Side-chain replacements in a minibinder against BshB1

The starting design was a 93-residue minibinder, modelled with a helix and a sheet resting against one helix of the bacterial bacillithiol biosynthesis deacetylase BshB1. Every structure and reported effect came from computation, and none was measured.

Target sequence: MPHSLDLVAIGAHPDDVEMTSGGWLCLAAEQGYRTGVIHLTKGEMGTRGTAAQRVREARAAAKVMGCSVLEFAGLKDGFIRADDASTHRLVELLRKLKPRVVIAPYLQCHHPDHEAAAALAVRAVHLAGLKGYKSRISPHRVIRLVHGRYSRHFEPAFYVDVSRVIERKRRAIECYSSQFTPVSGQPETRMAAQGFLDQYMSLTAQLGLKAGCAHAEAYWLSSAPALNDPVAVLSAGVQHHMIR

Starting binder: MAKDSKKISSKKFMKILKDLKIFEDLNFSSVQVATGPNVSIGDIFRSTKNPDAFYVSLEIGFGLQVYEITKEQAEELKDKENFQKFAKEVYES

Predicted starting complex, target first:
């Protein structure tokens, strides 16, 4: 099974996955799972950096997170749509990589590319599992599609305790120096402002408070999972602190 | 409204967080400032070590900003319109 993956995260622009799901990717790699990232675009319309620079930064971030695979789907930044051509490209990547679990953006976001990426991922995951969808690569049924937290609120279906990997997650995000580091001669942006990554770590700490750990990532599911061993699942998680 | 608040550093927030409890979980998924980005609402906290100390968090594009606020502000900010005014004032200051 040389190309089957356990966990693949899909994002619109390089750095989206690292910020929203980088902790789980780091944690899964530490736990011996094979992980991957699919960036739908190279972020080439961004105010800072070039496409080539963003690709180098993305490769560095994937290495920090211990990912086995990094792919770019070649969609146009700013113009992501769940159209037939884009769907076909993503279906072929999913059939090639054969992930058991896929992380996509949450269904609602203030950024139109993030919403489009979510819609595209939902469609591609469904079609990848259908025998009737024509492709040179055999059908692959993703076991679970989960959604990561972006700008719109949801009630989390579960949290991932990322406390032990939070510094590794930060290092992965920092690989995007074009986006997160003040650089002379580059336009000013909010994410490149001094202190922004500390504000971001405060967000993960606030999620950690809700989850009962130091830092957390929140995830949404469209439907409740059926559990084979609910005692094992529910008793293995974080905690000895206050349960509400 | 916002002039009675004081922004605290992320390092201070993370240091005191173990001593905070959620006073109100604000369920506004976003608040639009007139000329700026959407603000995703966070929470209002109360200190367990100083029961008169309250804080509010504001998420702006993955960046969490935290303000120390008064008890009166903590009650007022439960209302979406009051929170929207607060968020706009701190964003534009």
């Amino acid at each position: 099974m040389p190309h089957s993956l356990d966990l693949v995260a899909i994002g619109a622009h390089p750095d989206d996955v690292e910020m929203t799901s980088g902790g789980w990717l780091c944690l899964a790699a530490e736990q011996g799972y094979r992980t991957g990232v699919i960036h739908l675009t190279k972020g080439e319309m961004g105010t800072r950096g070039t496409a080539a620079q963003r690709v180098r930064e993305a490769r560095a971030a994937a290495k920090v997170m211990g990912c086995s695979v990094l792919e770019f789907a070649g969609l146009k930044d700013g113009f992501i749509r769940a159209d037939d051509a884009s769907t076909h490209r993503l279906v072929e990547l999913l059939r090639k990589l054969k992930p058991r679990v896929v992380i996509a953006p949450y269904l609602q976001c203030h950024h139109p590319d993030h919403e489009a990426a979510a819609a595209l991922a939902v469609r591609a995951v469904h079609l990848a599992g259908l025998k009737g969808y024509k492709s040179r690569i055999s059908p692959h049924r993703v076991i679970r599609l989960v959604h990561g937290r972006y700008s719109r609120h949801f009630e989390p279906a579960f949290y991932v305790d990322v406390s032990r990997v939070i510094e590794r997650k930060r290092r992965a995000i920092e690989c995007y120096s074009s986006q997160f580091t003040p650089v002379s001669g580059q336009p000013e942006t909010r994410m490149a402002a001094q202190g922004f990554l500390d504000q971001y770590m405060s967000l993960t700490a606030q999620l950690g408070l809700k989850a009962g750990c130091a830092h957390a990532e929140a995830y949404w599911l469209s439907s409740a999972p059926a559990l084979n061993d609910p005692v094992a699942v529910l008793s293995a998680g974080v905690q000895h602190h206050m349960i509400r | 409204m916002a002039k009675d608040s004081k922004k605290i550093s992320s390092k201070k927030f993370m240091k005191i967080l173990k001593d905070l409890k959620i006073f109100e979980d604000l369920n506004f998924s976003s608040v639009q400032v007139a000329t700026g980005p959407n603000v995703s609402i966070g929470d209002i906290f109360r200190s367990t070590k100083n029961p008169d100390a309250f804080y509010v968090s504001l998420e702006i594009g993955f960046g969490l900003q935290v303000y120390e606020i008064t008890k009166e502000q903590a009650e007022e900010l439960k209302d979406k319109e009051n929170f929207q005014k607060f968020a706009k004032e701190v964003y534009e200051s």

On the binder's first helix, S10, F13, M14 and L17 followed the target helix from D198 to L209. From the sheet, binder D43, F45, S57 and L64 surrounded target Q206, while binder D25 and E59 formed salt bridges with target K210 and R149, respectively. Each candidate was built from the best design so far, called the parent, and compared with it.

With F45M+L64T, predicted binding was greatly reduced. In the parent, binder F45 lay against target Q206 and L209. Binder L64 covered target S202, L203 and Q206 and shared a backbone hydrogen bond with target Q199. The candidate could not be placed reliably, so its contacts were unknown. A smaller, more polar threonine may have covered that surface poorly, but the pair did not separate the two replacements.

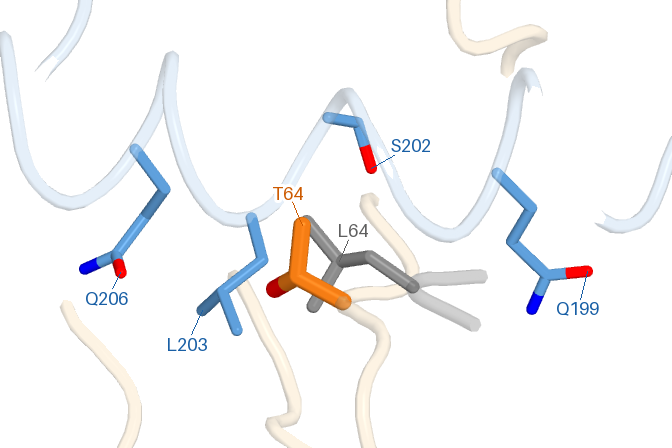
Binder L64T beside target Q199, S202, L203 and Q206, with the old side chain gray, the new one orange and target residues blue. Dashes in these pictures mark polar contacts in a single prediction; the text follows the consensus of the predictions, so the two can differ.

S30D left predicted binding essentially unchanged. This binder loop serine had no lasting contact, whereas the aspartate formed a salt bridge with target R152. The cost of taking both charges partly out of water may have offset their attraction. The parent was kept.

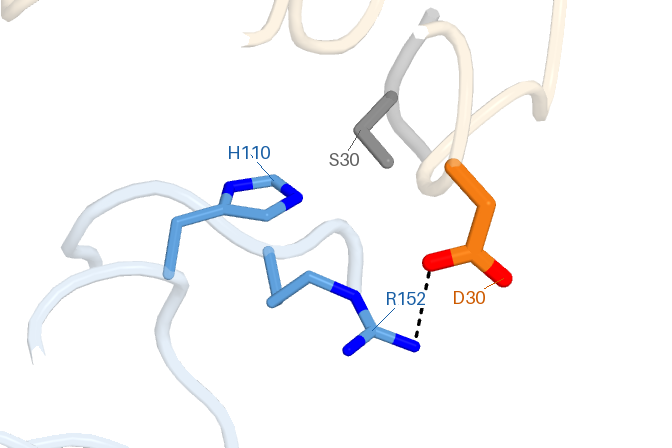
Binder S30D with target H110 and R152.

D19N made no appreciable difference to predicted affinity. Neither side chain at this binder loop position engaged the target. Elsewhere, binder D43 lost its hydrogen bond to target Q206, which suggested that this bond contributed little. The replacement was not retained.

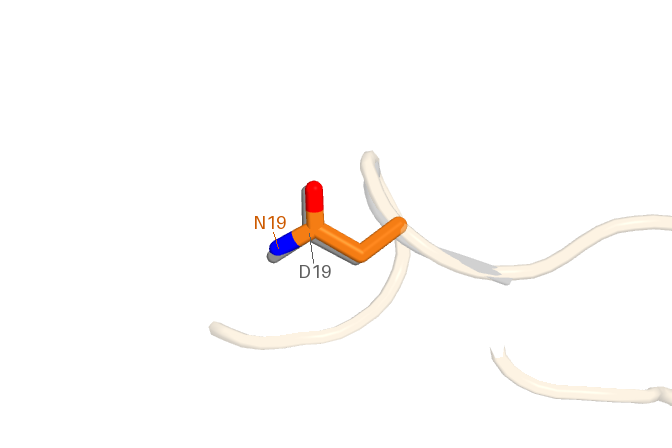
Binder D19N, with no target residue near enough to be drawn.

Predicted affinity increased with M14R+L17V, and this candidate became the parent. On the binder helix, M14 had rested on target M201, S202 and A205. Arginine kept the first two contacts and added a salt bridge to target D198 and a hydrogen bond to its backbone, plausibly because its long stem can pack like methionine while its tip carries a charge. The smaller binder V17 kept target L209 but gave up A205. Binder S10 also gained a backbone hydrogen bond to target S202, and binder F13 reached target Q206. Any credit belonged to the pair.

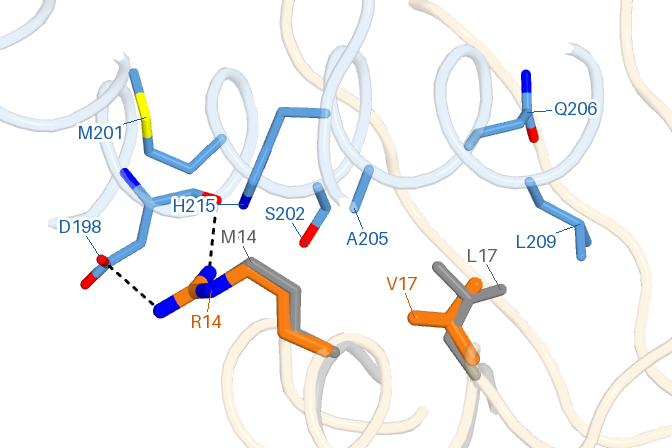
Binder M14R+L17V with target D198, M201, S202, A205, Q206 and L209.

For S30Y+L64Y, predicted affinity decreased sharply. Binder S30 had only grazed target H110 and R152, whereas binder L64 sat directly on the target helix. No dependable arrangement emerged for the candidate, and it was dropped. Crowding by a large, hydroxyl-bearing ring at position 64 was a reasonable explanation, although the loop tyrosine could have contributed.

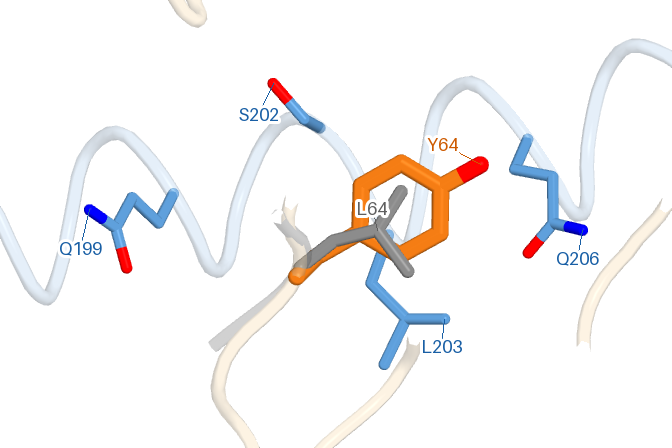
Binder L64Y with target Q199, S202, L203 and Q206.

D43A+F62M improved predicted binding, and both replacements were carried forward. On the binder's second strand, alanine gave up a hydrogen bond to target Q206 and a salt bridge to target K210. In the binder loop, F62 had contacted target M19, T20, Y150 and Y200, of which methionine kept M19 and Y200. Binder N38 and S40 also let go of target H110 and S151, while binder R14 gained packing against target A205. These changes, mostly losses, did not readily explain the result. A flexible methionine may have fitted more comfortably, or removing the aspartate may have avoided partly burying a charge.

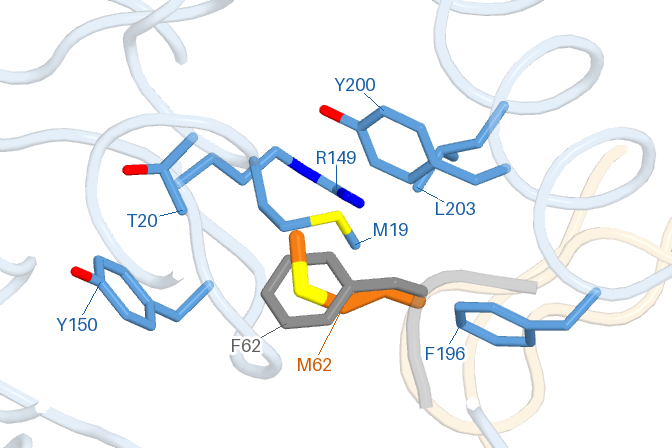
Binder F62M among target M19, T20, Y150, F196 and Y200.

After F23E, predicted affinity increased, making this candidate the parent. Neither phenylalanine nor glutamate at this position in the binder's first strand made a persistent contact, so the interface offered no explanation. An effect on the binder's own conformation or overall charge was possible.

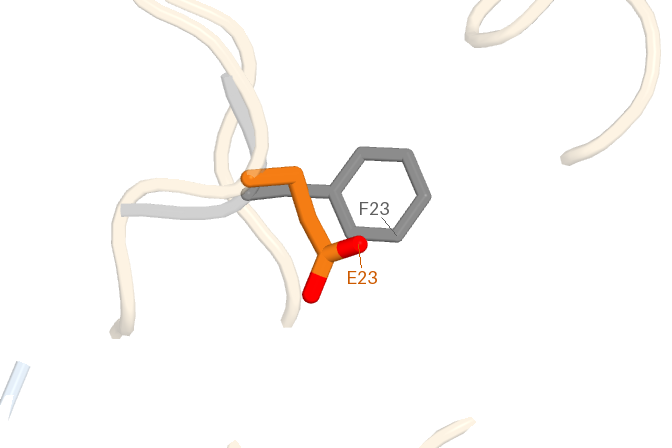
Binder F23E, with no target residue within drawing range.

Predicted binding was about the same with F45M+I69V, so the parent stayed. Methionine only brushed target Q206 and L209, where the ring had packed, and binder V17 picked up target A205. Binder position 69, on the fourth strand, had no regular contact before or after. This tolerance of F45M pointed toward L64T as the cause of the earlier large loss, although the parents differed.

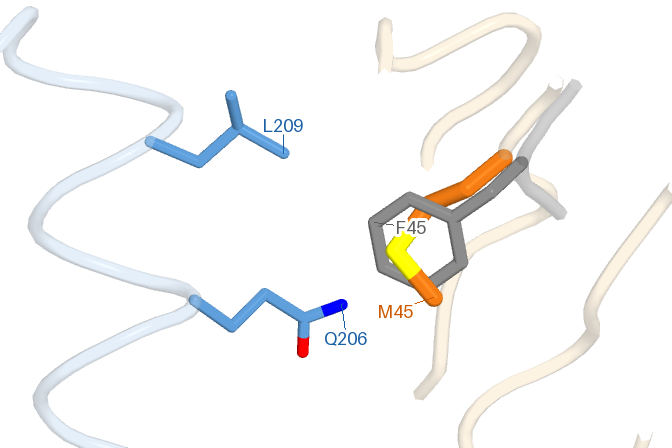
Binder F45M with target Q206 and L209.

L20G+I22L reduced predicted binding and was set aside. In the binder's first strand, L20 had lightly touched target L209, and I22 had packed against target L209 and K210. Glycine made no stable contact, and the new leucine only skimmed target L209. The salt bridge to target K210 passed from binder D25 to E24, and binder N27 stopped packing against target H153. New contacts from binder V17 to target A205 and from binder Q32 to the backbone of target H153 did not compensate. Glycine's flexibility and the loss of isoleucine's strand-favoring branch may both have unsettled the strand.

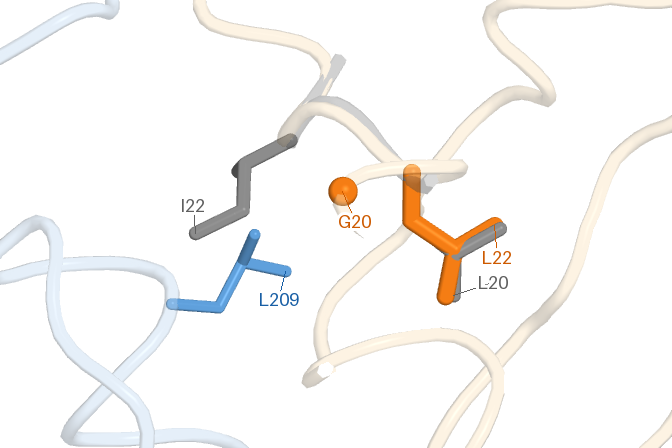
Binder L20G+I22L near target L209, with the old binder superimposed on the new pose.

With R14S+A43L, predicted affinity decreased, and the parent was retained. Serine lost all of the arginine's interactions with target D198, M201, S202 and A205. The contacts that binder S10 and F13 had gained earlier also disappeared, as did the packing of binder N27 against target H153. Binder L43 did pack against target Q206 and K210. A weaker hold by the binder helix seemed the likelier cause, but a cost from the bulkier leucine could not be excluded.

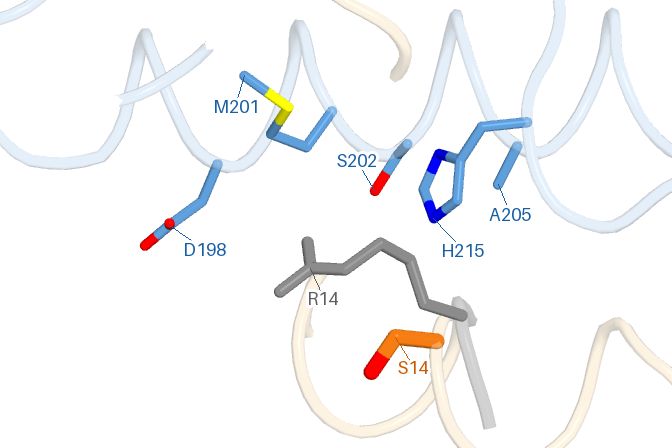
Binder R14S with target D198, M201, S202, A205 and H215.

S10D+D25E had no clear effect on predicted binding and was not adopted. On the binder helix, aspartate still packed against target D198 and hydrogen-bonded to target S202, and it also met target Q199. On the first strand, glutamate preserved the salt bridge to target K210. Both apparently did much the same job as the residues they replaced.

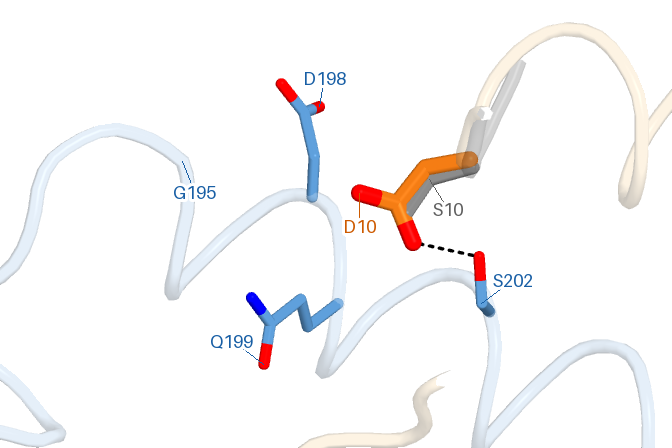
Binder S10D with target G195, D198, Q199 and S202.

Predicted affinity held roughly level with G61D. This binder loop glycine had made a backbone hydrogen bond to target R190 in the starting design, but had no consistent contact in the current parent. Aspartate packed against that arginine and formed a salt bridge with it. As at binder position 30, an extra charge pair on a loop seemed to be worth little, and it was not kept.

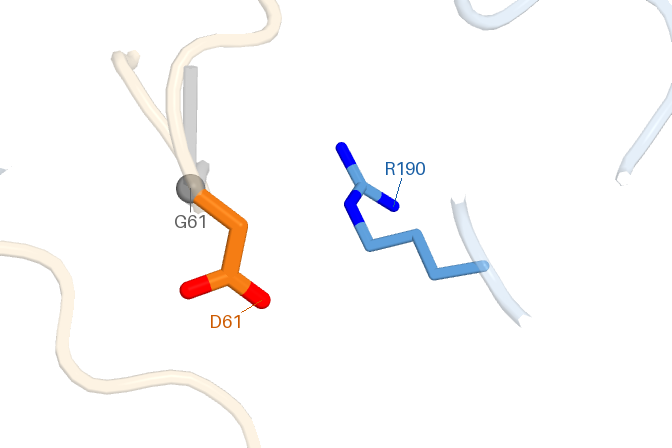
Binder G61D with target R190.

L64F reduced predicted binding by a large margin and was discarded. On the binder's fourth strand, phenylalanine still lay against target S202, L203 and Q206, but the backbone hydrogen bond to target Q199 was gone. The larger ring may have held the two backbones apart. Together with the threonine and tyrosine candidates, this suggested a site suited to leucine's particular size and shape, though only phenylalanine was tested alone.

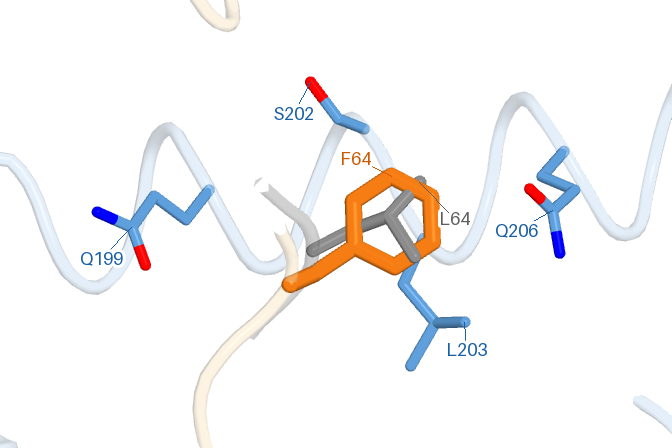
Binder L64F with target Q199, S202, L203 and Q206.

For I22G+E59A, predicted binding was severely reduced, and the parent stood. Binder position 22 lost its packing against target L209 and K210, leaving only a glancing contact with target R244. On the third strand, binder E59 had paired with target R149 and rested on target L203, and alanine scarcely reached either. Binder N38 regained its hydrogen bond to target H110. Removing two separate supports probably explained the loss, with the share of each unknown.

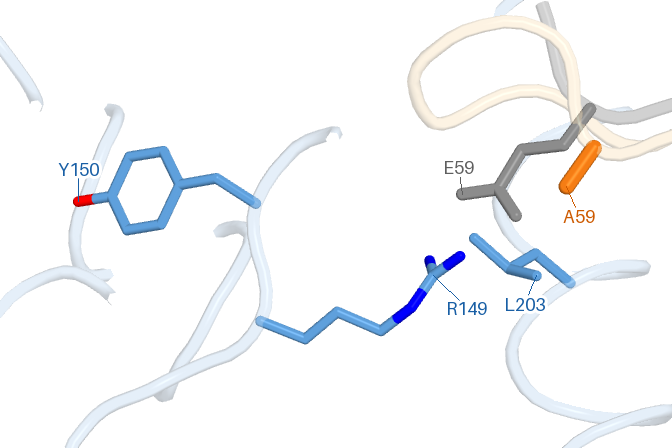
Binder E59A with target R149, Y150 and L203.

K7S+S57V brought a steep decrease in predicted affinity and was not carried forward. Binder K7, in a loop, had made only marginal contact with target Q199, while binder S57, on the third strand, had hydrogen-bonded to target Q206. The candidate's position on the target was too uncertain to read contacts from. Valine adds bulk and lacks the hydroxyl for that bond, making it the more likely cause, though it was not tested separately.

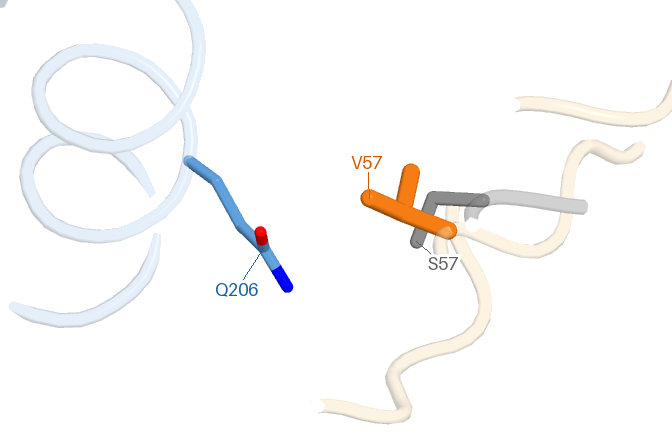
Binder S57V with target Q206.

The best design overall was the one produced by the F23E candidate, carrying M14R+L17V+F23E+D43A+F62M. Its predicted binding was greatly improved over the start, and its interface was modelled with confidence.

Final binder: MAKDSKKISSKKFRKIVKDLKIEEDLNFSSVQVATGPNVSIGAIFRSTKNPDAFYVSLEIGMGLQVYEITKEQAEELKDKENFQKFAKEVYES

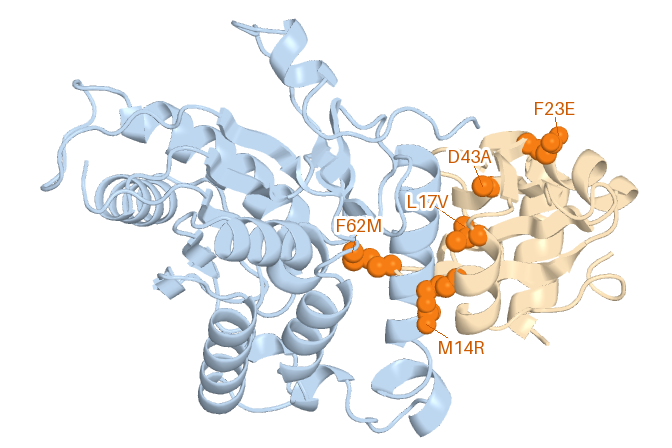
The whole final complex, with the target pale blue, the binder pale orange and side chains that differ from the start as orange spheres.

Taken together, the predictions favored a close fit along the target helix from D198 to K210. The clearest preference was for leucine at binder position 64, with its backbone bonded to target Q199. Paired replacements also pointed to a small hydroxyl at binder 57 for target Q206, an acid at 59 for target R149, isoleucine at 22 for target L209 and K210, and arginine at 14 for target D198. Valine at binder 17, alanine at 43 and methionine at 62 belonged to favorable pairs, and glutamate at 23 helped without a lasting contact. There appeared to be room for either acid at binder 25, serine or aspartate at 10, and phenylalanine or methionine at 45.

The predictions disfavored candidates with aromatic residues or threonine at binder 64, valine at 57, glycine in the first strand, or short side chains at 14 and 59. Extra salt bridges from the binder's loops to target R152 or R190 brought no clear predicted benefit.